An arginine, set on a strand beside a patch of hydrophobic side chains, was the most distinctive residue of this site on cobalamin adenosyltransferase from Acinetobacter. Facing it was a helical minibinder of 66 residues. All structures and binding outcomes here came from prediction, and none from measurement.

The target sequence: MTLIKLSEARQLVDFSLALSKRNNLNICIAIYDPHANLMAFERMDGSMLGSIDLAMRKAKTACLFRIATHVLGKLSQPNMPVWSIELSNGNLTTIAGGIPIRCNDELYGSIGISGGTAEEDYEIAKQSVDLFLNSKGLQK

The starting binder: GLSLREEFRRFRDKYRDDLREYFGGDEDRQDRVYAIFENVDEDEEDDLRNLFRLFASHVHNFIARR

Predicted starting complex, target first:
């Protein structure tokens, strides 16, 4: 089993910081390994206090279900099949901004971004992962 | 292997009556769930496949408990 390394988690953090600065956002960034353990966390100056826990919950959720948080959200809306899933696992979130990091169809880790709008958080996460995979010559 | 859309359609057809019962005859809710798996964005296919598997697991548990 291949685990994301600390050096790789730091690269993802660096990509996310650069993207956040370019978009004038102050974010929190969490990187988890495929066992749902925290590998790296970064809090930008000026980020909201609520983004600390939220970034971590987004990464944890994406890792535990191997599903981007907003995609899991499609079935976790009120009156949908897995509505209560956010109450599990010490509470999770389906707010956009958490995505799994996949390499060769295997879970490598996950990333959670919080600090902008849900869409901005997701775009930073997606672009960070794309940049990371491209820099390593890895396939999704 | 089968595309997610094809895999979903096979599941839907196989469990059609069970799914009606699972949704309690709420056709609007059932149609909204079906649309998620009929409208598969290539960029989200891996996520949606895992979502489908989660959904299918809940349906199978429902069937087993009857």
């Amino acid at each position: 089993m291949t685990l994301i390394k600390l050096s790789e988690a730091r690269q993802l953090v660096d990509f996310s910081l650069a993207l956040s600065k370019r978009n004038n956002l102050n974010i929190c960034i969490a990187i988890y390994d495929p066992h749902a353990n925290l590998m790296a966390f970064e809090r930008m100056d000026g980020s909201m206090l609520g983004s600390i826990d939220l970034a971590m919950r987004k990464a944890k959720t994406a890792c535990l279900f191997r599903i981007a948080t907003h995609v899991l959200g499609k079935l976790s809306q009120p009156n949908m099949p897995v509505w209560s899933i956010e109450l599990s696992n010490g509470n999770l979130t389906t707010i956009a901004g958490g995505i799994p990091i996949r390499c060769n169809d295997e879970l490598y880790g996950s990333i959670g971004i919080s600090g902008g709008t849900a869409e901005e958080d997701y775009e930073i996460a997606k672009q960070s992962v794309d940049l990371f995979l491209n820099s390593k010559g890895l396939q999704k | 292997g089968l595309s997610l859309r094809e895999e979903f359609r096979r599941f839907r057809d196989k469990y059609r009556d069970d799914l009606r019962e699972y949704f309690g005859g709420d056709e609007d809710r059932q149609d909204r769930v079906y649309a998620i798996f009929e409208n598969v964005d290539e960029d989200e296919e891996d996520d949606l496949r895992n979502l489908f598997r989660l959904f299918a697991s809940h349906v199978h548990n429902f069937i087993a408990r009857r």

That arginine, the target's Arg102, formed a salt bridge with the binder's Asp47. Along the same binder helix, the third, Asn50 hydrogen-bonded to the target backbone and Leu51 lay among the target's Ile67, Val71, Leu72 and Leu75. The second helix ran past the target's Lys74 to Pro81. A script chose the changes, and each variant was built on and compared with the best design so far, which I call the reference.

With R32H, I36F, E44D and F55N swapped in, the first variant was predicted to be a far weaker binder. It could not be placed reliably on the target. The binder's Ile36 and Phe55 had both rested against the target's Leu75, so a bulkier residue at one and a polar residue at the other may have spoiled that fit.

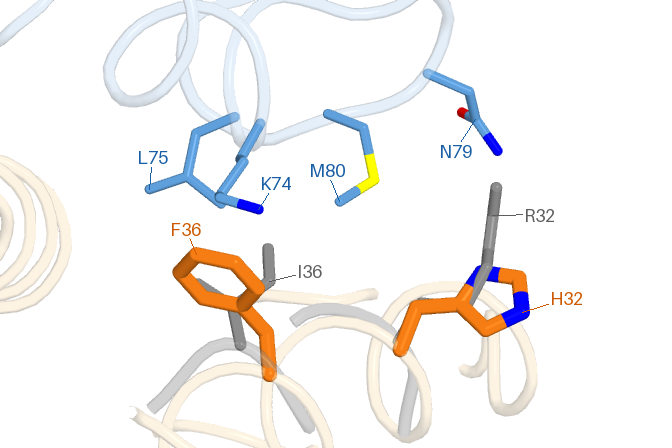
I36F and R32H laid onto the earlier pose near Lys74, Leu75, Asn79 and Met80, with old side chains gray, new ones orange and target residues blue. Dashes in these pictures mark polar contacts in a single prediction; some don't hold up in repeat predictions, and the text doesn't count them.

In complex with the target, the variant with Y22F, E44Q, L48A and F55Y was predicted to bind less favorably than the reference. The binder's Gln44 kept the hydrogen bond to the target's His70 and added one to Lys74, and Phe22 settled against the target's Pro81. Alanine at 48, however, only grazed the target's Val71, where leucine had covered both it and Lys74. That lost cover may have outweighed the gains.

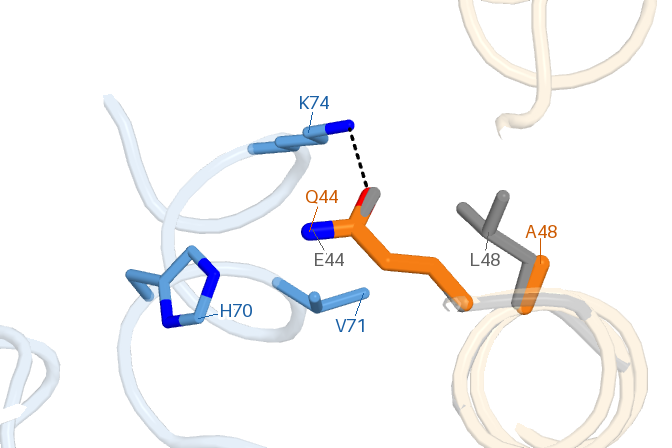
E44Q and L48A beside the target's His70, Val71 and Lys74.

Binding was evaluated for Y22R, D26G, L51M and L54F, which together badly hurt predicted binding. No dependable pose emerged. The binder's Leu51 had filled the middle of the hydrophobic patch and Leu54 had met the target's Val82, so reshaping both at once was a plausible cause.

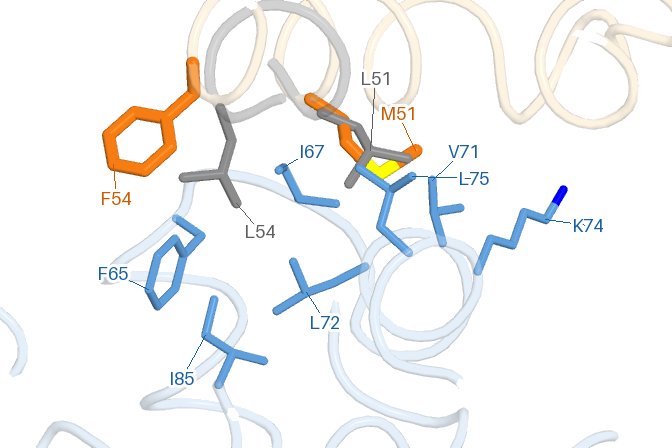
L51M and L54F with the target's Phe65, Ile67, Val71, Leu72 and Leu75.

Under R32M, E44S, D47M and L51F, predicted affinity fell steeply, and the binder's position became uncertain. Methionine could not reproduce the salt bridge from Asp47 to the target's Arg102, and a rigid ring at 51 may have crowded the space that leucine had occupied.

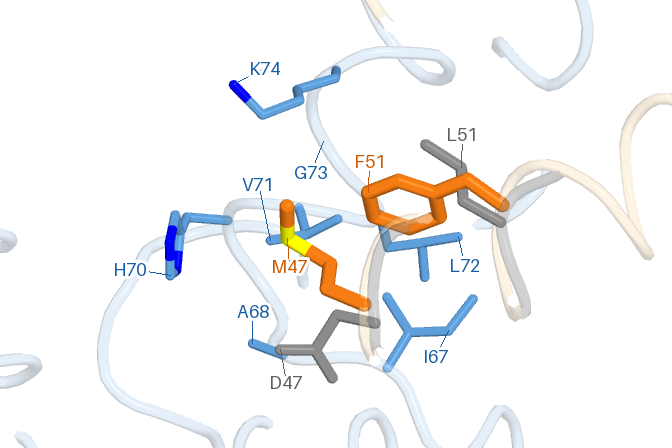
L51F and D47M laid onto the earlier pose near the target's Ile67, Ala68, Val71 and Leu72.

The changes R29Y and D47V came next, and the computed outcome was a large decline, with no trustworthy complex. The binder's Arg29 had only leaned on the target's Asn79, whereas Asp47 had engaged both Arg102 and the backbone of Ala68. I suspected the valine more, since its side chain could not hydrogen-bond to either.

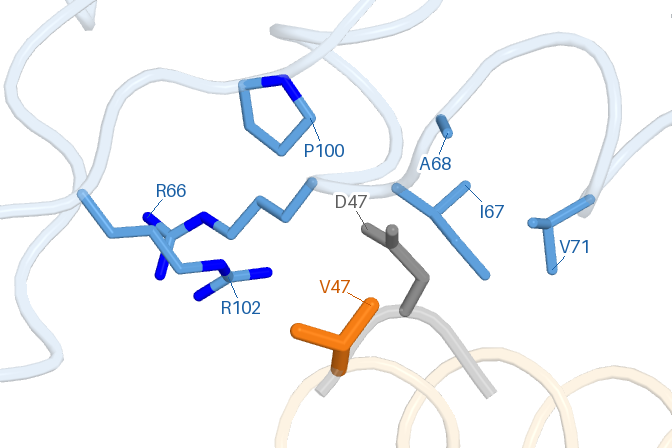
D47V near the target's Ile67, Ala68, Val71 and Arg102.

Swapping in R32Y, E44Q, L51A and L54I gave a much weaker binder in prediction, one without a settled pose. Alanine at 51 would have left a gap over the target's Ile67, Val71, Leu72 and Leu75, which seemed the likeliest cost, though it was not tested alone.

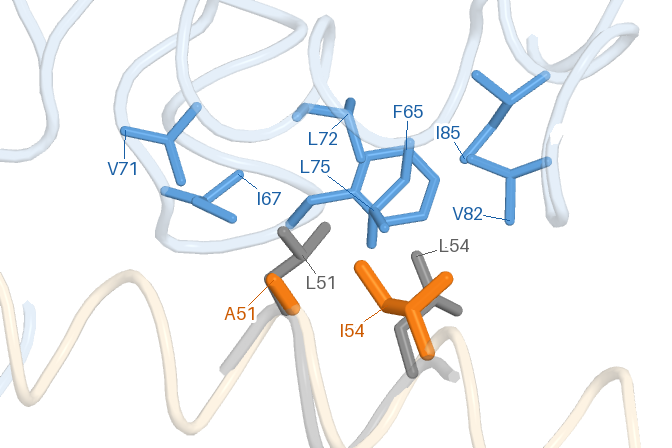
L51A and L54I facing the target's Ile67, Val71, Leu72, Leu75 and Val82.

When modelled with the target, the variant carrying R29A, I36K, E44F and L54F bound far less favorably. Its placement was unreliable, so only the old contacts offered clues. Lysine at 36 would have brought a positive charge toward the target's Lys74, and phenylalanine at 44 gave up the hydrogen bond to the target's His70.

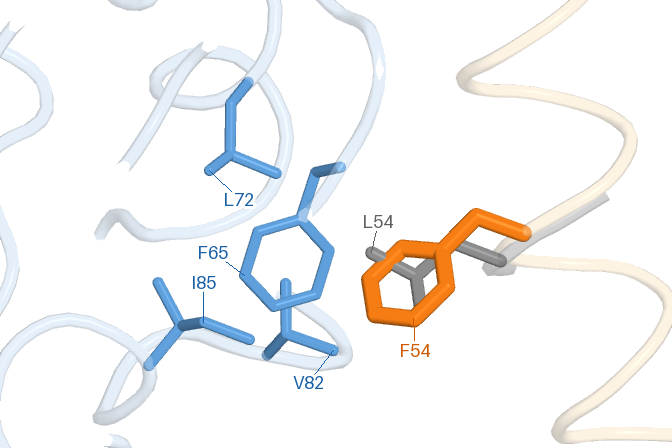
L54F near the target's Phe65, Leu72, Val82 and Ile85.

The pair R32N and F37W was evaluated and hurt predicted binding. Tryptophan at 37 made fuller contact with the target's Leu75 than phenylalanine had, while Asn32 brushed Met80 and lost the arginine's faint touch on Asn79. The binder's Arg29 also gained a hydrogen bond to the backbone of the target's Asn79. These contacts did not explain the decline.

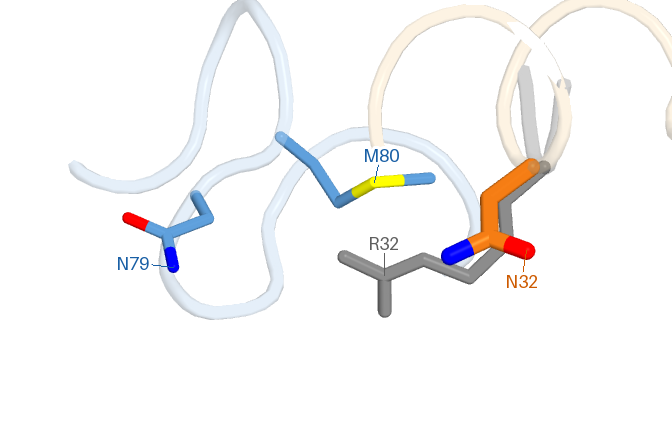
R32N beside the target's Asn79 and Met80.

Under Y22F and L48Y, predicted affinity went up, and this variant became the reference. Without its hydroxyl, the binder's residue 22 went from skimming the target's Pro81 to resting on it, a natural pairing of an aromatic ring with proline. Tyr48 kept contact with the target's Val71, though not Lys74, and the binder's Ile36 and Glu44 drew away from Leu75 and Val71, respectively. Y22F had already appeared, with alanine at 48, in a variant predicted to be weaker, so a large side chain there may have mattered, but neither change was isolated.

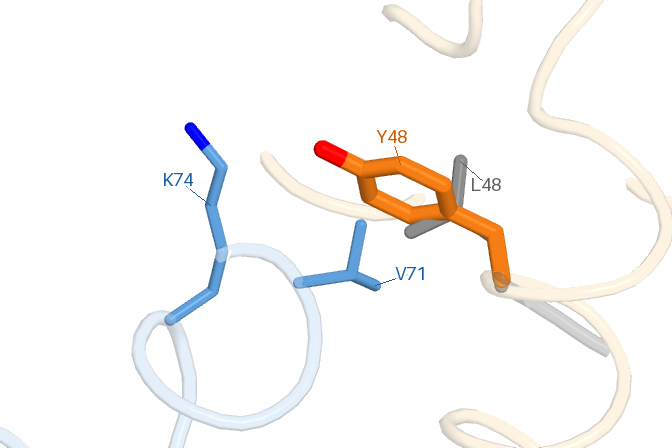
L48Y next to the target's Val71 and Lys74.

The new reference received E44K, D46L, Y48F and L54G, and the predicted result was a severe decline. The complex no longer took a definite shape. Lysine reversed the charge of the binder residue that had bonded to the target's His70, while glycine removed the side chain touching Val82 and probably loosened the binder's third helix.

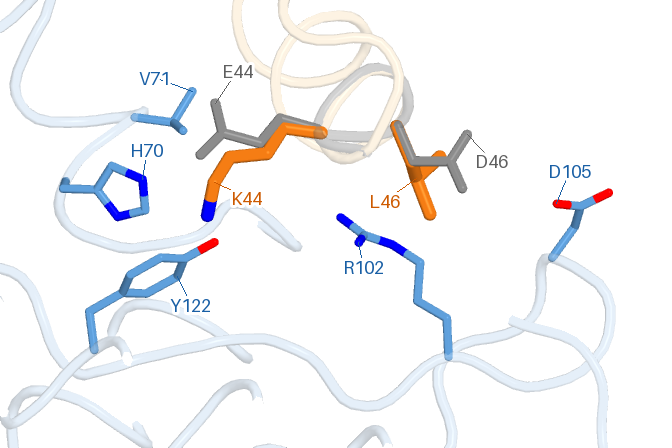
E44K and D46L laid onto the earlier pose near the target's His70, Arg102, Asp105 and Tyr122.

With F37M, D46E, N50Q and F55N swapped in, the binder was predicted to be far weaker. The longer Gln50 still touched the target's Arg66 and Ile67 but lost asparagine's hydrogen bond to the Arg66 backbone, and the binder's Leu51 slipped off Val71. Met37 made no lasting contact, Glu46 kept a negative charge near the target's Asp105, and Asn55 set a polar amide against Leu75 and Pro81. Any of these could have contributed.

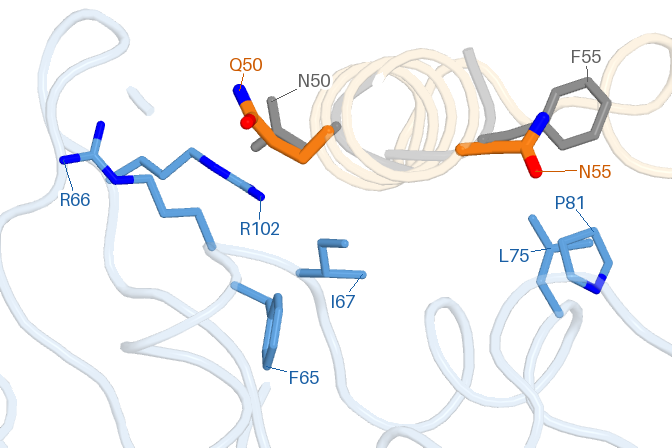
N50Q and F55N with the target's Arg66, Ile67, Leu75 and Pro81.

The variant with I36Q, D47K, N50M and L51M was computed to bind much less favorably than the reference and found no convincing pose. Lysine at 47 would have faced the target's Arg102 with a like charge, and methionine at 50 had no polar group to match asparagine's bond to the target backbone.

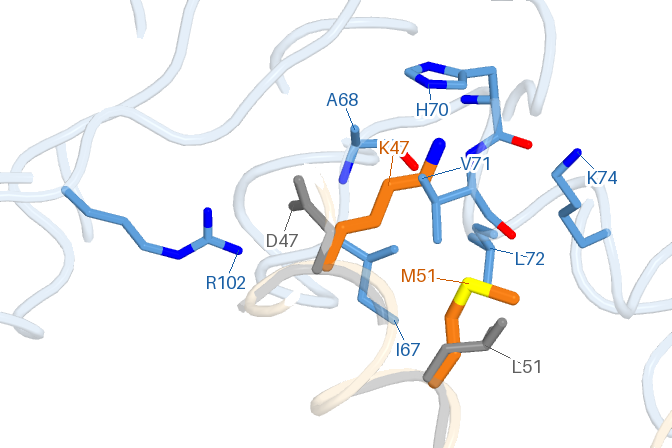
L51M and D47K laid onto the earlier pose near the target's Ile67, Ala68, Val71 and Arg102.

Evaluated together, D26N, V40P, D46Q and D47S helped predicted binding, and all were carried into a new reference. The binder's Ser47 gave up the salt bridge to the target's Arg102 but kept the hydrogen bond to the Ala68 backbone, so the bridge was dispensable in this setting. Gln46 still lay against Arg102, without placing a negative charge near the target's Asp105.

Asn26 and Pro40 made no steady contact, although the proline may have reshaped its loop. There the binder's Asp43 gained a salt bridge to the target's Lys126, and Glu44 traded its hydrogen bond with His70 for one with Tyr122 and returned to Val71. The credit could not be divided among the changes.

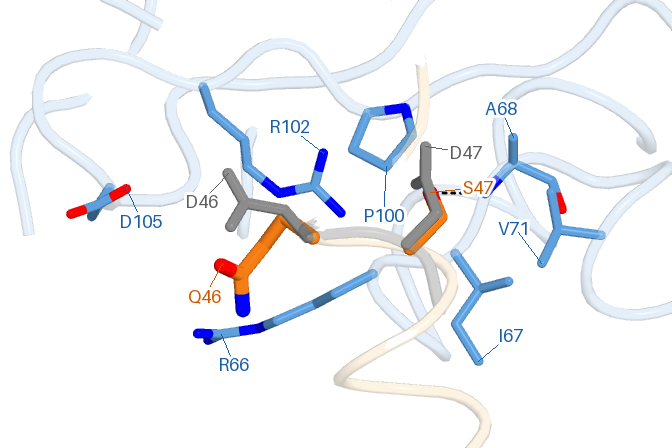
D47S and D46Q near the target's Ala68, Val71, Arg102 and Asp105.

Under R29H, R32L, N50Y and F55M, computed affinity dropped sharply. The binder's Tyr50 hydrogen-bonded to the target's Arg66, but the bond to its backbone was gone. Met55 touched the target's Leu75 instead of Pro81, and the binder's Val33 left both. A new bond from His29 to the backbone of the target's Asn79, and a new contact from Phe23 to Pro81, apparently did not compensate.

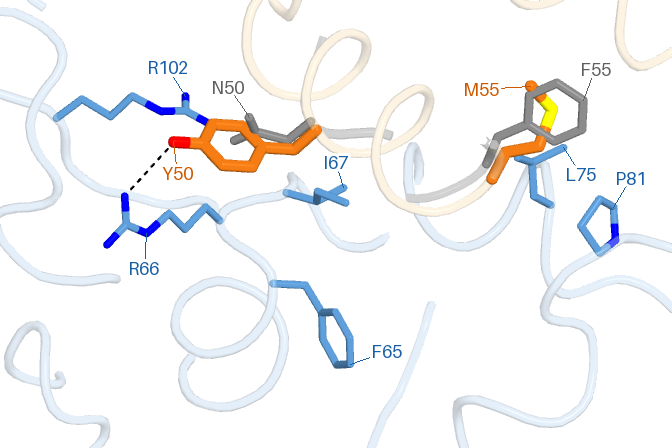
N50Y and F55M with the target's Arg66, Ile67, Leu75 and Pro81.

The binder was then given N50D and L51M, and the modelled outcome was a decline. Met51 reached the same hydrophobic target residues as leucine had. Asp50 gained a salt bridge with the target's Arg102 but lost the bond to the Arg66 backbone, probably because a carboxylate cannot donate a hydrogen bond as an amide can. That exchange, or methionine's greater flexibility, could have been the cost.

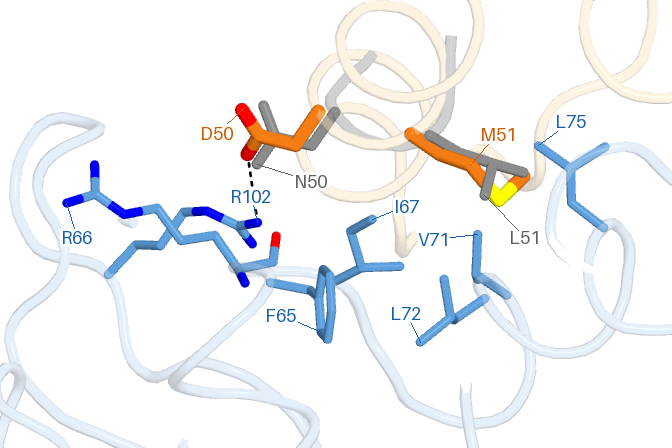
L51M and N50D near the target's Arg66, Ile67, Leu75 and Arg102.

Swapping in S47I and N50D left a far weaker predicted binder, with no credible placement. Asp50 had been compatible with a defined pose in the previous variant, which pointed toward the isoleucine. Its branched, nonpolar side chain could not have replaced serine's hydrogen bond to the target's Ala68.

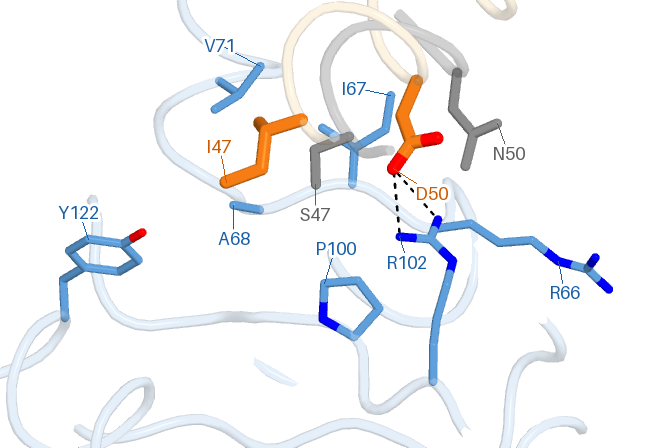
S47I and N50D near the target's Arg66, Ala68, Val71 and Arg102.

In the modelled complex, the variant with Y34D, S47D, H58R and R65S bound about as favorably as the reference, which was retained. The binder's Asp47 restored the salt bridge to the target's Arg102, and Arg58 added a hydrogen bond to the Pro81 backbone while still touching Val82. Binder positions 34 and 65 stayed clear of the target. Lost contacts, from the binder's Val33 to Leu75 and Met80 and from Glu44 to Val71, may have offset the gains.

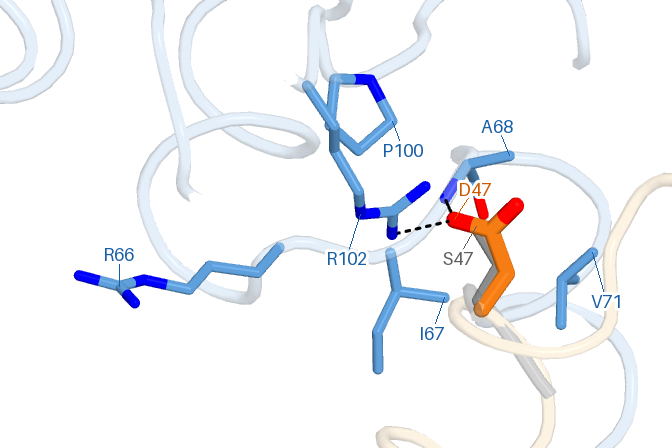
S47D beside the target's Ile67, Ala68, Val71 and Arg102.

Binding was evaluated for D41E, E44M, L51F and L54N, which were predicted to hurt it greatly. The pose was again unresolved. Methionine could not keep the bond from the binder's Glu44 to the target's Tyr122, while a bulky ring at 51 and a polar amide at 54 probably fitted the hydrophobic surface poorly.

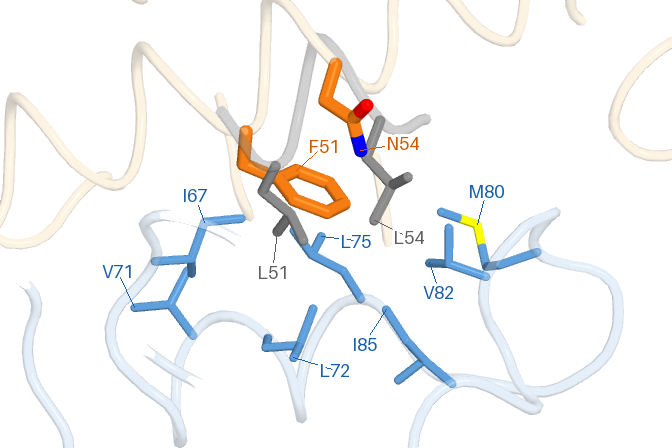
L51F and L54N facing the target's Ile67, Val71, Leu72, Leu75 and Val82.

Under R29A, Y34D, H58R and R65S, predicted affinity rose, and the variant became the reference. The binder's Arg58 hydrogen-bonded to the backbone of the target's Pro81, where histidine had simply rested on Val82. Ala29 only brushed the target's Asn79 and Met80, and Asp34 and Ser65 made no lasting contact. The binder's Phe37 closed onto Leu75 as Val33 withdrew from it and from Met80. Three of these changes had given no net gain alongside S47D, so keeping Ser47, shortening residue 29, or both, appeared to make the difference.

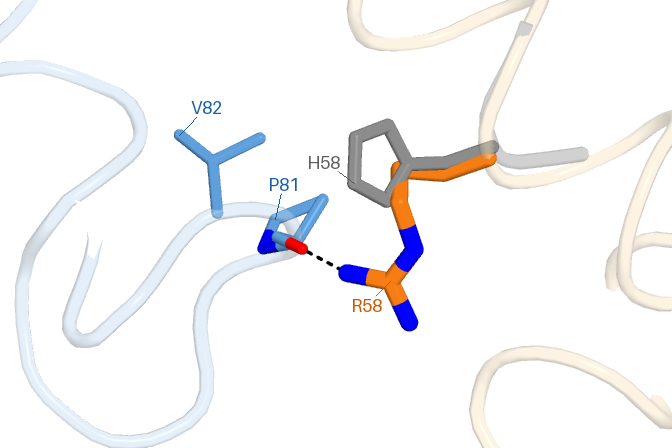
H58R beside the target's Pro81 and Val82.

That variant was the best overall, with a confidently modelled interface and far better predicted binding than the start. It carried Y22F, D26N, R29A, Y34D, V40P, D46Q, D47S, L48Y, H58R and R65S.

The final binder: GLSLREEFRRFRDKYRDDLREFFGGNEDAQDRVDAIFENPDEDEEQSYRNLFRLFASRVHNFIASR

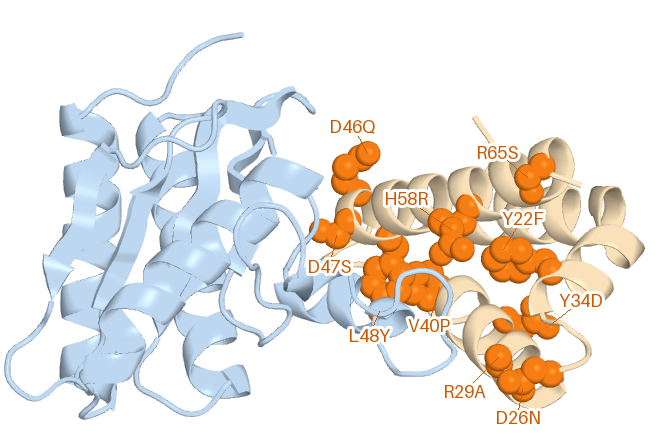
The final complex, with the target pale blue, the binder pale orange and side chains that differ from the start as orange spheres.

Although changes always came in groups, the predictions favored a consistent arrangement. At its center was leucine at binder position 51, against the target's Ile67, Val71, Leu72 and Leu75. Beside it they favored a small polar residue at 47, serine or aspartate, bonding to the target's Ala68 backbone, and asparagine at 50 bonding to the Arg66 backbone. Around this core they favored tyrosine at 48 over the target's Val71, phenylalanines at 22 and 55 against Pro81, and arginine at 58 reaching that proline's backbone. On the other flank, the binder's Asp43 and Glu44 paired with the target's Lys126 and Tyr122, and a neutral glutamine at 46 suited the neighborhood of Asp105.

The predictions disfavored variants with hydrophobic or positive side chains at 47, and every variant that replaced the binder's Glu44, Asn50, Leu51, Leu54 or Phe55. A salt bridge to the target's Arg102, conspicuous as that residue was, brought no evident advantage; the models favored keeping the backbone hydrogen bonds and a close hydrophobic fit.